Researcher: The target is a Nudix hydrolase domain-containing protein from Herpetosiphon, and the binder is a nanobody. Nudix hydrolases typically cleave nucleoside diphosphates linked to other groups. Residues are numbered sequentially along each chain, not by an antibody scheme.
Target sequence: MQQIPRHIVTVAGGVFNQAGEILLLQSPRGGWEFPGGQVEVGESLPKALAREIFEETGVYATIERLVGVSSNLALGSVNLDFRCLYQAGQLTTSAESLAVEWIEPSQAFNVVQRPAIRARLQTMLNPCPSVSYRAYSVASRELGAAYELHTEHNF
Starting nanobody, our first template: QVQLQESGGGLVQAGGSLRLSCAVSGSSFSKYLVGWYRQAPGKQREFVASITGGGITGYRDSVKGRFTISRDNAKNTVYLQMNSLKPEDTAVYYCNAKLFEEIYLRDGPQYWGQGTQVTVSS

In silico complex, binder last:
Amino acid sequence: MQQIPRHIVTVAGGVFNQAGEILLLQSPRGGWEFPGGQVEVGESLPKALAREIFEETGVYATIERLVGVSSNLALGSVNLDFRCLYQAGQLTTSAESLAVEWIEPSQAFNVVQRPAIRARLQTMLNPCPSVSYRAYSVASRELGAAYELHTEHNF
Amino acid sequence: QVQLQESGGGLVQAGGSLRLSCAVSGSSFSKYLVGWYRQAPGKQREFVASITGGGITGYRDSVKGRFTISRDNAKNTVYLQMNSLKPEDTAVYYCNAKLFEEIYLRDGPQYWGQGTQVTVSS
Repeated sequence: MQQIPRHIVTVAGGVFNQAGEILLLQSPRGGWEFPGGQVEVGESLPKALAREIFEETGVYATIERLVGVSSNLALGSVNLDFRCLYQAGQLTTSAESLAVEWIEPSQAFNVVQRPAIRARLQTMLNPCPSVSYRAYSVASRELGAAYELHTEHNF
Repeated sequence: QVQLQESGGGLVQAGGSLRLSCAVSGSSFSKYLVGWYRQAPGKQREFVASITGGGITGYRDSVKGRFTISRDNAKNTVYLQMNSLKPEDTAVYYCNAKLFEEIYLRDGPQYWGQGTQVTVSS
């Protein structure tokens, strides 16, 4: 008899304003990333995403579509990436963000350093018609953590 | 159902001011995110400003400091005060209302007004 597998489910949003800039935040651990976080038990994916975007950035956004799914095999997590459109709110920082900024797409790769997040940024900026999938291993969120890509697919 | 009626558009010289109004009919005015969008000939409709029922605002960068959105819940009306107007502000301005509790859903309920023309002459 096997134990029930347990995974952490996360959501993240690439939030775009009308000028086409993407919303990024600077983590207390360093590096820039999308707003997002863990889905709570009993919480739907869209509501978790809306909650995390607002809590971390002060922004209310509408979900446009799902663009990516990732498995981090080292941490046992499944992440869902959505493109989102700005609707309201003013940028504010939180305990989870040292800075919150609208970044030009051409500059976003200059500030996003972690390889797994850079891969997801590419999908946010240039999504294919289908959902992109990646399985990778990264053992921590610290800058410099080893990154190993295992598979990529489009579904 | 919700209906929106814009007013206050017109012709003004550069540097001038106008105040747009959006009267929102129907119950539950406070439940809506109300916003202003504009569309110039040959261009896509673009976001200008928005305000939640609780008074949280958002602005397009090019209008920050010149435009102010406000709401009067007693009159079910949202205002856009437009100062220091420039010729590039010339457009049809549309009021939009989106049900705030469903704002995260693309196909959530939303409503548009018919638009009001703003023309800024140089």
Where does the nanobody sit?

Modeller: On a patch built from the target's helix residues Pro46, Lys47 and Ala50, strand residues Glu21, Tyr60 to Ile63 and Tyr86 to Ala88, and loop residues Gln18, Gly89 and Gln90. In CDR3, the binder's Tyr104 covers the helix and pairs backbone to backbone with target Ile63. Its Phe100 lies on Tyr60, Lys98 hydrogen-bonds to Gln87, and the Arg106 side chain bonds to the backbone of Glu64. In CDR2, Ile56 rests on Tyr60 and Thr57 hydrogen-bonds to Gln90; in CDR1, Leu33 sits against Gln87 and Ala88. Structures and binding effects here are all computed, not measured, and may be wrong.

Researcher: Step 1. How would binding to the target shift if the binder took on I56T/F100P/R106G/G108A?

Modeller: It would probably weaken by a large margin, so the template stays. Ile56 and Phe100 both give target Tyr60 a greasy partner, and Arg106 holds Glu64's backbone; Gly108 has no steady contact. With the mutations, the model finds no placement it trusts. Threonine and proline offer Tyr60 less nonpolar surface, a plausible cause, but the four changes can't be separated.

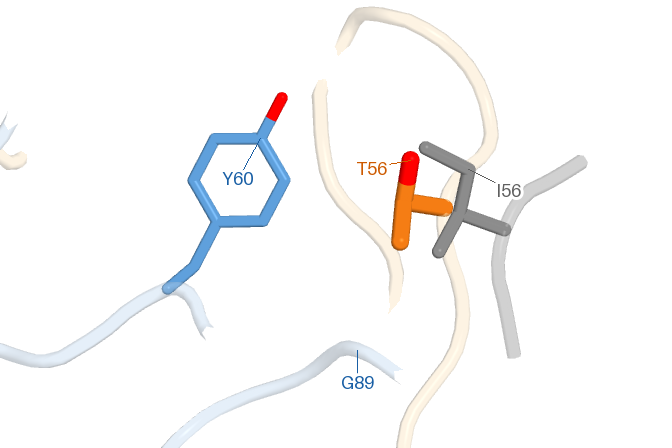
I56T in close-up, with the old side chain gray, the new one orange, and target residues Tyr60 and Gly89 blue. In every panel, a dashed line is a polar contact in that particular model; only those that persist from model to model count as bonds in the text.

Researcher: Step 2. Is the I56Y/Y59Q/Y104F/R106Q variant worth pursuing for binding?

Modeller: No, it is predicted to bind far worse, and the template is kept. Tyr59, in CDR2, only grazes target Tyr86, while Tyr104 covers Pro46, Lys47 and Ala50. Phenylalanine keeps that ring but drops the hydroxyl, and glutamine at 106 is shorter than arginine. Again there is no reliable pose, so the contacts don't say which mutation matters.

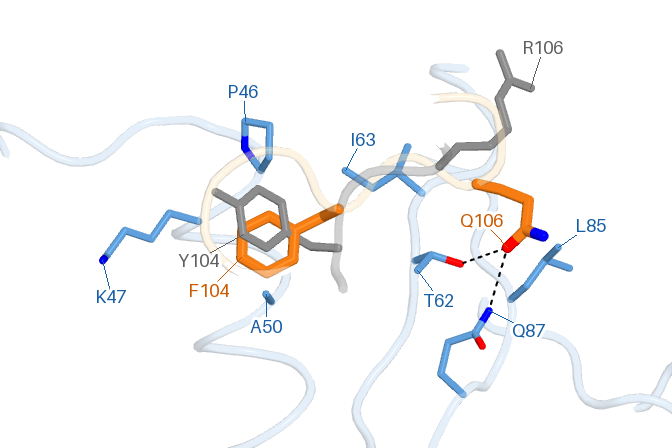
Y104F and R106Q beside target residues Pro46, Lys47, Ala50, Thr62, Ile63, Leu85 and Gln87.

Researcher: Step 3. Does the T57D/R106M variant represent an improvement in binding to the target?

Modeller: No, a large regression by the model's estimate; the template is unchanged. Thr57 hydrogen-bonds to target Gln90, and aspartate is polar enough to do the same. Arg106 bonds to Glu64's backbone, which methionine's side chain can't replace. Still, the variant has no dependable pose, and the old contacts alone don't explain so large a drop.

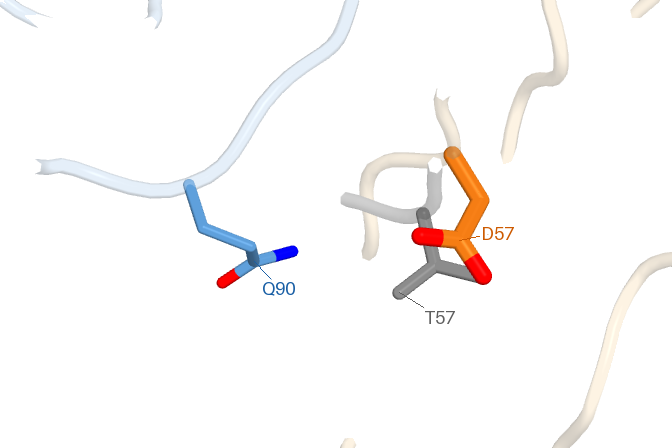
T57D in close-up, facing target residue Gln90.

Researcher: Step 4. Does L33I/Y104F undermine what the template already does well against the target?

Modeller: Yes, it is expected to undermine it badly, and neither mutation is carried forward. Leu33 sits against target Gln87 and Ala88, and Tyr104 against the helix. Both swaps are modest: isoleucine is leucine's isomer, and phenylalanine lacks only the hydroxyl. One inference is that this surface is sensitive to exact shape and polarity, but the model offers no trusted pose to test it.

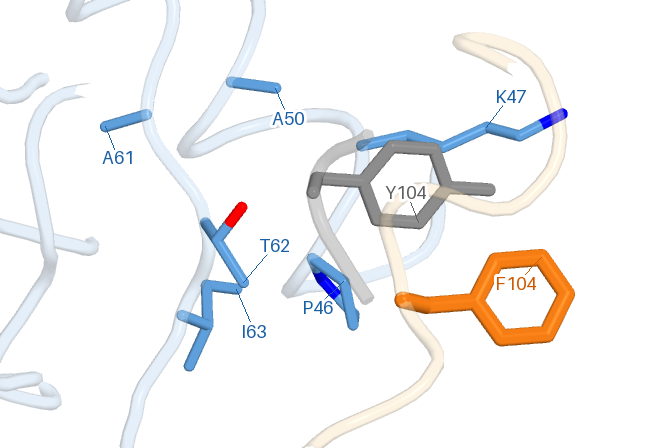
Y104F laid onto the earlier design's pose, with target residues Pro46, Lys47, Ala50, Ala61, Thr62 and Ile63.

Researcher: Step 5. Estimate whether G58A/Y104K improves, impairs or maintains binding.

Modeller: It likely impairs binding severely, so the template stands. Gly58, in CDR2, makes only slight contact with target Tyr86 and Gly89, and alanine adds just a methyl group. Lysine at 104 is the bigger change: it removes the aromatic ring and puts a positive charge near the target's own Lys47. That repulsion is a reasonable suspect, though the pose is unreliable and G58A came along too.

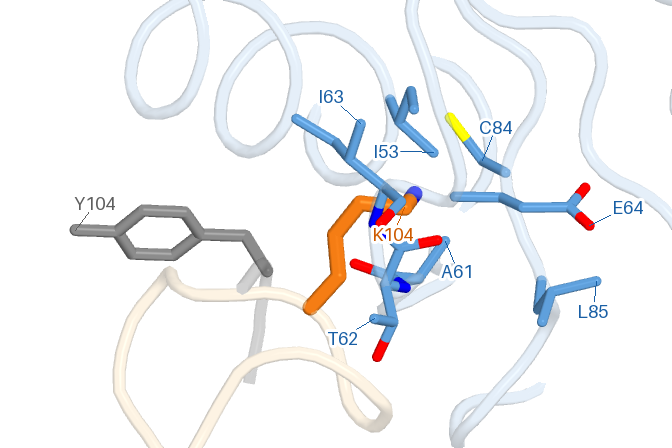
Y104K laid onto the earlier design's pose, with target residues Ile53, Ala61, Thr62, Ile63, Glu64, Cys84 and Leu85.

Researcher: Step 6. How should the G54N/T57D variant be ranked against the template in binding the target?

Modeller: Above it, according to the predictions, so both mutations enter the template. Asp57 keeps the hydrogen bond to target Gln90 and adds one from its own backbone. Asn54, also in CDR2, has no steady contact, as Gly54 had none. Ile56 loses its hold on Tyr60, so the gain isn't free. The extra bond may help, but the pair was tested together.

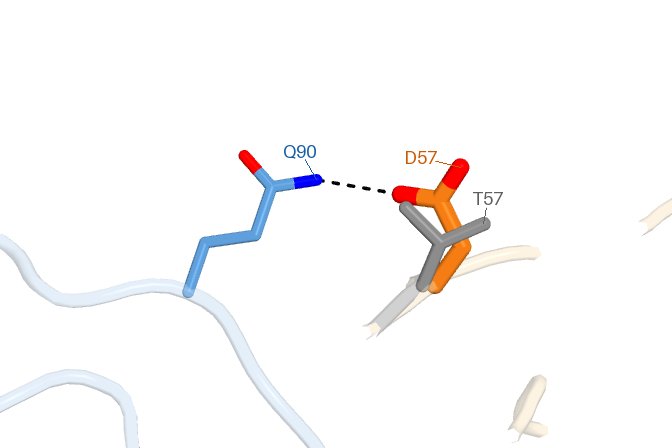
T57D in close-up, with target residue Gln90.

Researcher: Step 7. How would binding to the target shift if the binder took on D57T/R106P, which returns position 57 to threonine?

Modeller: It would probably strengthen, and this becomes the template, with Asn54 retained. Thr57 keeps both hydrogen bonds to target Gln90, so little changes there. At 106, arginine's bond to Glu64's backbone disappears and proline rests on Ile63 instead. A compact, nonpolar side chain suits isoleucine, which may be the reason, though D57T isn't ruled out as a contributor.

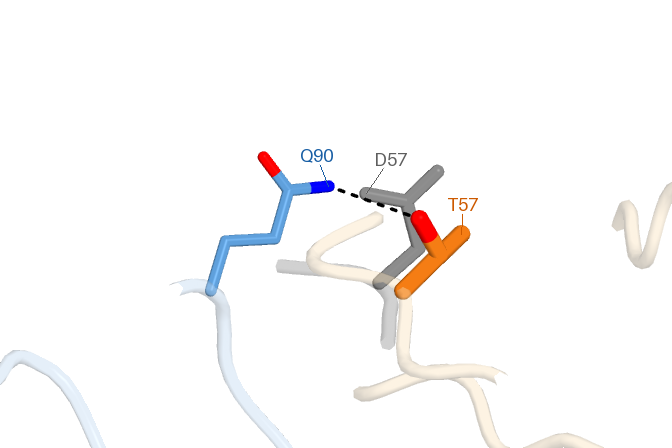
D57T in close-up, with target residue Gln90.

Researcher: Step 8. Is the F100E/Q110D variant worth pursuing for binding?

Modeller: No, it is modelled as binding far worse, and the template remains. Phe100 sets its ring against target Tyr60; glutamate would put a negative charge there in place of a nonpolar surface, a likely mismatch. Gln110, late in CDR3, has no steady contact to lose. The variant has no trustworthy pose, so this stays an inference.

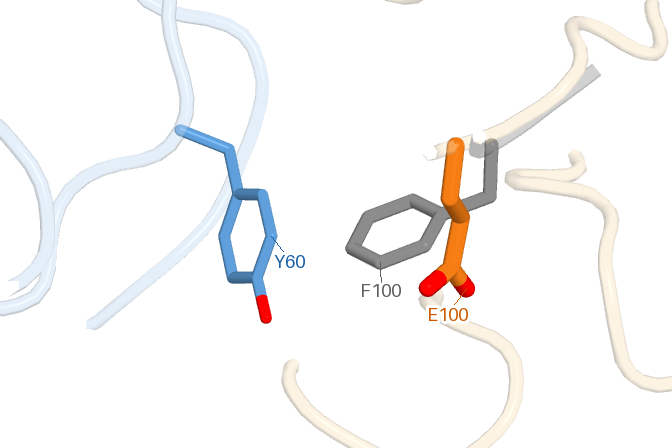
F100E in close-up, with target residue Tyr60.

Researcher: Step 9. Does the Y59G/P106M variant represent an improvement in binding to the target?

Modeller: No, a large predicted regression; Tyr59 and Pro106 stay in the template. Here the pose is readable. Met106 leaves target Ile63 for Thr62 and Glu64, while Gly59 still only brushes Tyr86. Elsewhere, Leu33 loses Ala88, Lys98 loses its bond to Gln87, and Thr57 trades its Gln90 bond for a backbone pairing with Gly89. The lost contacts fit the drop, but not which mutation causes it.

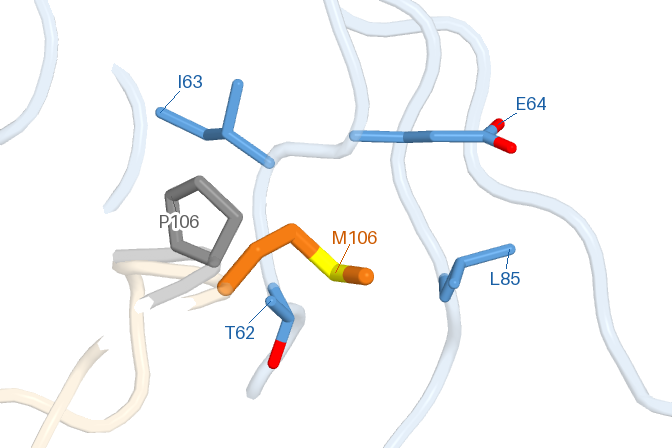
P106M in close-up, with target residues Thr62, Ile63, Glu64 and Leu85.

Researcher: Step 10. Does L33Y/G58A/Y59S/F100N undermine what the template already does well against the target?

Modeller: Yes, it is predicted to undermine it heavily, and nothing is carried over. Tyrosine is much bulkier than the leucine that fits against target Gln87 and Ala88, and asparagine swaps Phe100's nonpolar ring on Tyr60 for a small polar group. Either could hurt. Positions 58 and 59 make only light contact, and without a firm pose the four can't be told apart.

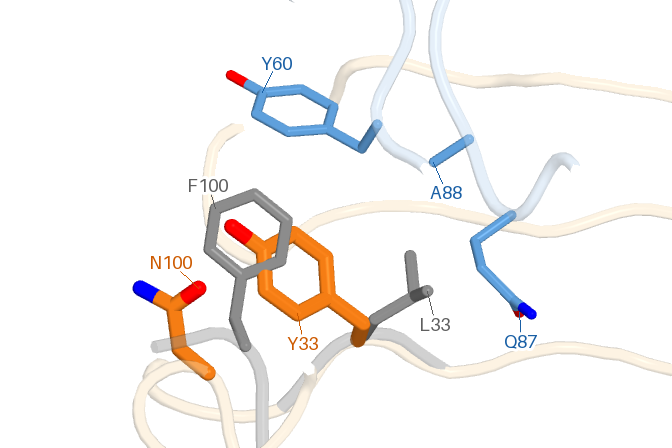
L33Y and F100N laid onto the earlier design's pose, with target residues Tyr60, Gln87 and Ala88.

Researcher: Step 11. Estimate whether T57D/Y59L/L105M/G108A improves, impairs or maintains binding.

Modeller: It likely improves binding, and all four mutations join the template. Asp57 still hydrogen-bonds to target Gln90, though without the backbone bond. Met105, in CDR3, holds Pro46 as Leu105 did, Leu59 still just skims Tyr86, and Ala108 touches nothing steadily. The one new contact is from unmutated Thr52, now against Tyr60. That may contribute, but the contacts don't single out a cause.

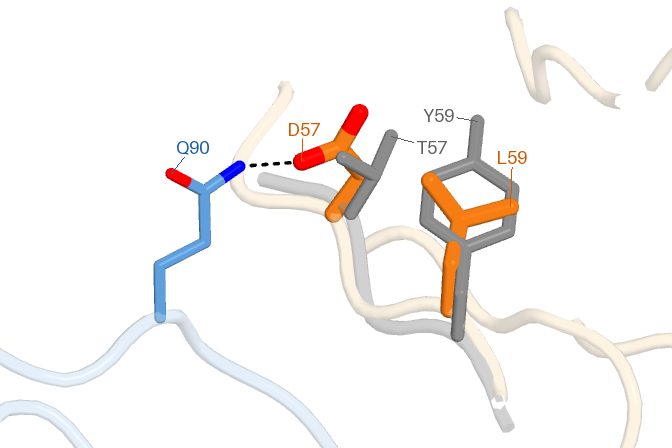
T57D and Y59L in close-up, with target residue Gln90.

Researcher: Step 12. How should the F100Y/Y104S variant be ranked against the template in binding the target?

Modeller: Far below it, by prediction, so the template holds. Tyr100 actually gains: it covers target Tyr60, Ala61 and Thr62 and bonds to Ala61's backbone. Ser104 keeps the backbone pairing with Ile63 but leaves the helix for Thr62. The hydrogen bonds from Asp57 to Gln90, Lys98 to Gln87 and Ile103's backbone to Thr62 vanish too. Serine is probably too small to cover the helix, though F100Y isn't cleared.

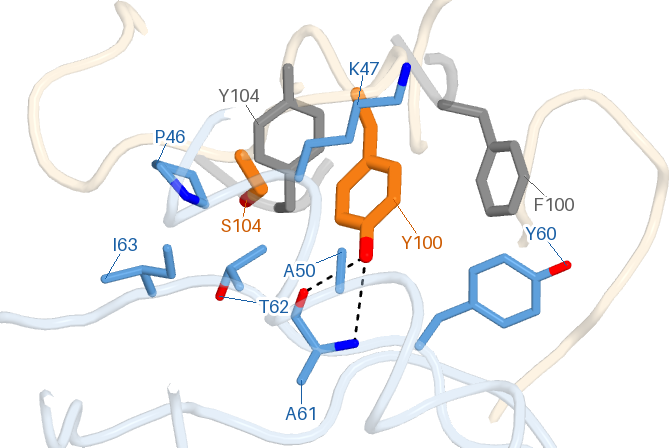
Y104S and F100Y in close-up, with target residues Pro46, Lys47, Ala50, Tyr60, Ala61, Thr62 and Ile63.

Researcher: Step 13. How would binding to the target shift if the binder took on D57T/L59Y/F100E/P106Y?

Modeller: It would probably weaken greatly, leaving the template as it was. Glu100 has no steady contact where Phe100 met target Tyr60, as expected when a charge replaces a nonpolar ring. Tyr106 spreads over Thr62, Glu64 and Leu85 instead of Ile63, and Met105 lets go of Pro46. Thr57 holds Gln90 by two hydrogen bonds, so that end looks intact. The blame can't be divided further.

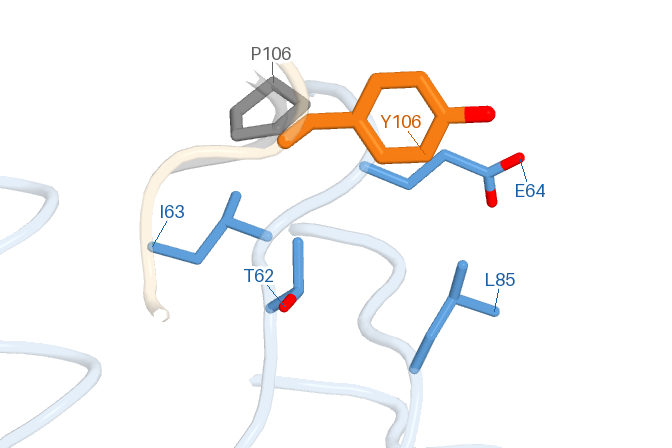
P106Y in close-up, with target residues Thr62, Ile63, Glu64 and Leu85.

Researcher: Step 14. Is the L33I/K98T variant worth pursuing for binding?

Modeller: No, it is predicted to bind far worse, and the template keeps Leu33 and Lys98. Both residues meet target Gln87, Leu33 by contact and Lys98 by a hydrogen bond. Threonine is much shorter than lysine and may not reach. No pose is dependable, so L33I could equally be at fault.

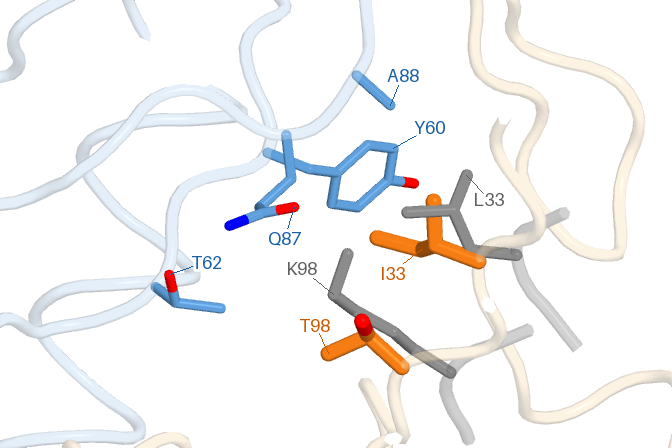
L33I and K98T in close-up, with target residues Tyr60, Thr62, Gln87 and Ala88.

Researcher: Step 15. Does the I103L/Y104L variant represent an improvement in binding to the target?

Modeller: No, a large regression in the model's view, and the template is retained. Leu104 keeps its backbone pairing with target Ile63 but swings from the helix to Ala61, Thr62 and Gln87. Leu103 takes over Pro46 and Lys47, giving up Ile103's contact with Gln87 and backbone bond to Thr62. Leucine lacks tyrosine's ring and hydroxyl, which may be why it covers the helix poorly, but both positions changed.

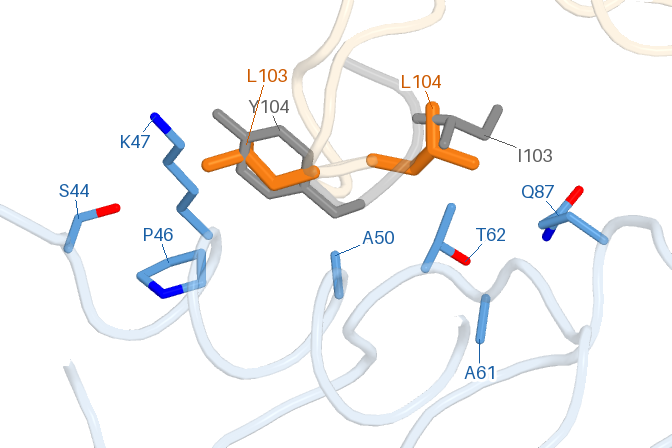
Y104L and I103L in close-up, with target residues Ser44, Pro46, Lys47, Ala50, Ala61, Thr62 and Gln87.

Researcher: Which design ends up best overall?

Modeller: The template set at step 11, predicted to bind far better than the start. It carries G54N/T57D/Y59L/L105M/R106P/G108A.
Final nanobody: QVQLQESGGGLVQAGGSLRLSCAVSGSSFSKYLVGWYRQAPGKQREFVASITGNGIDGLRDSVKGRFTISRDNAKNTVYLQMNSLKPEDTAVYYCNAKLFEEIYMPDAPQYWGQGTQVTVSS

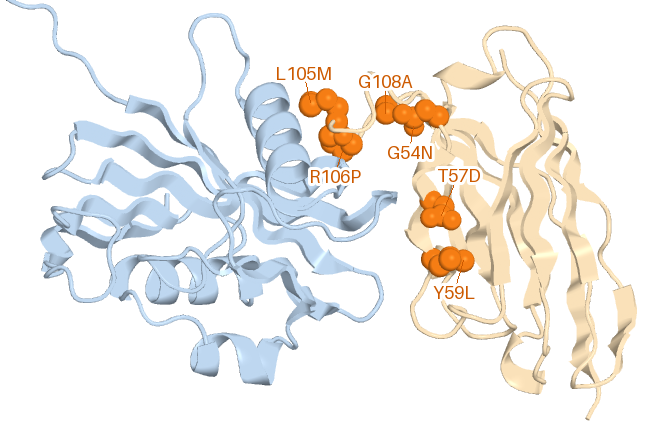
The whole final complex, target pale blue and binder pale orange, with side chains that differ from the start as orange spheres.

Researcher: So what does this target want from a binder?

Modeller: The predictions favor a tyrosine at 104 over the Pro46, Lys47 and Ala50 helix: phenylalanine, lysine, serine and leucine all appear only in far weaker variants. They favor phenylalanine at 100 against Tyr60, where proline, asparagine, glutamate and even tyrosine fare badly in company. Leucine at 33 and lysine at 98 look worth keeping for Gln87, and so does isoleucine at 56 for Tyr60. Each of those swaps came with others, so these are leanings, not proofs.

Position 57 needs a polar side chain for Gln90; threonine and aspartate both appear in improved designs. At 106, compact proline against Ile63 is favored over arginine, while glycine, glutamine, methionine and tyrosine appear only in losing combinations. What to avoid is charge facing Tyr60, a small or charged residue over the helix, and trading away the Gln87 contacts. One weak spot remains untested: the binder's Asp61 sits near the target's Glu21, two like charges.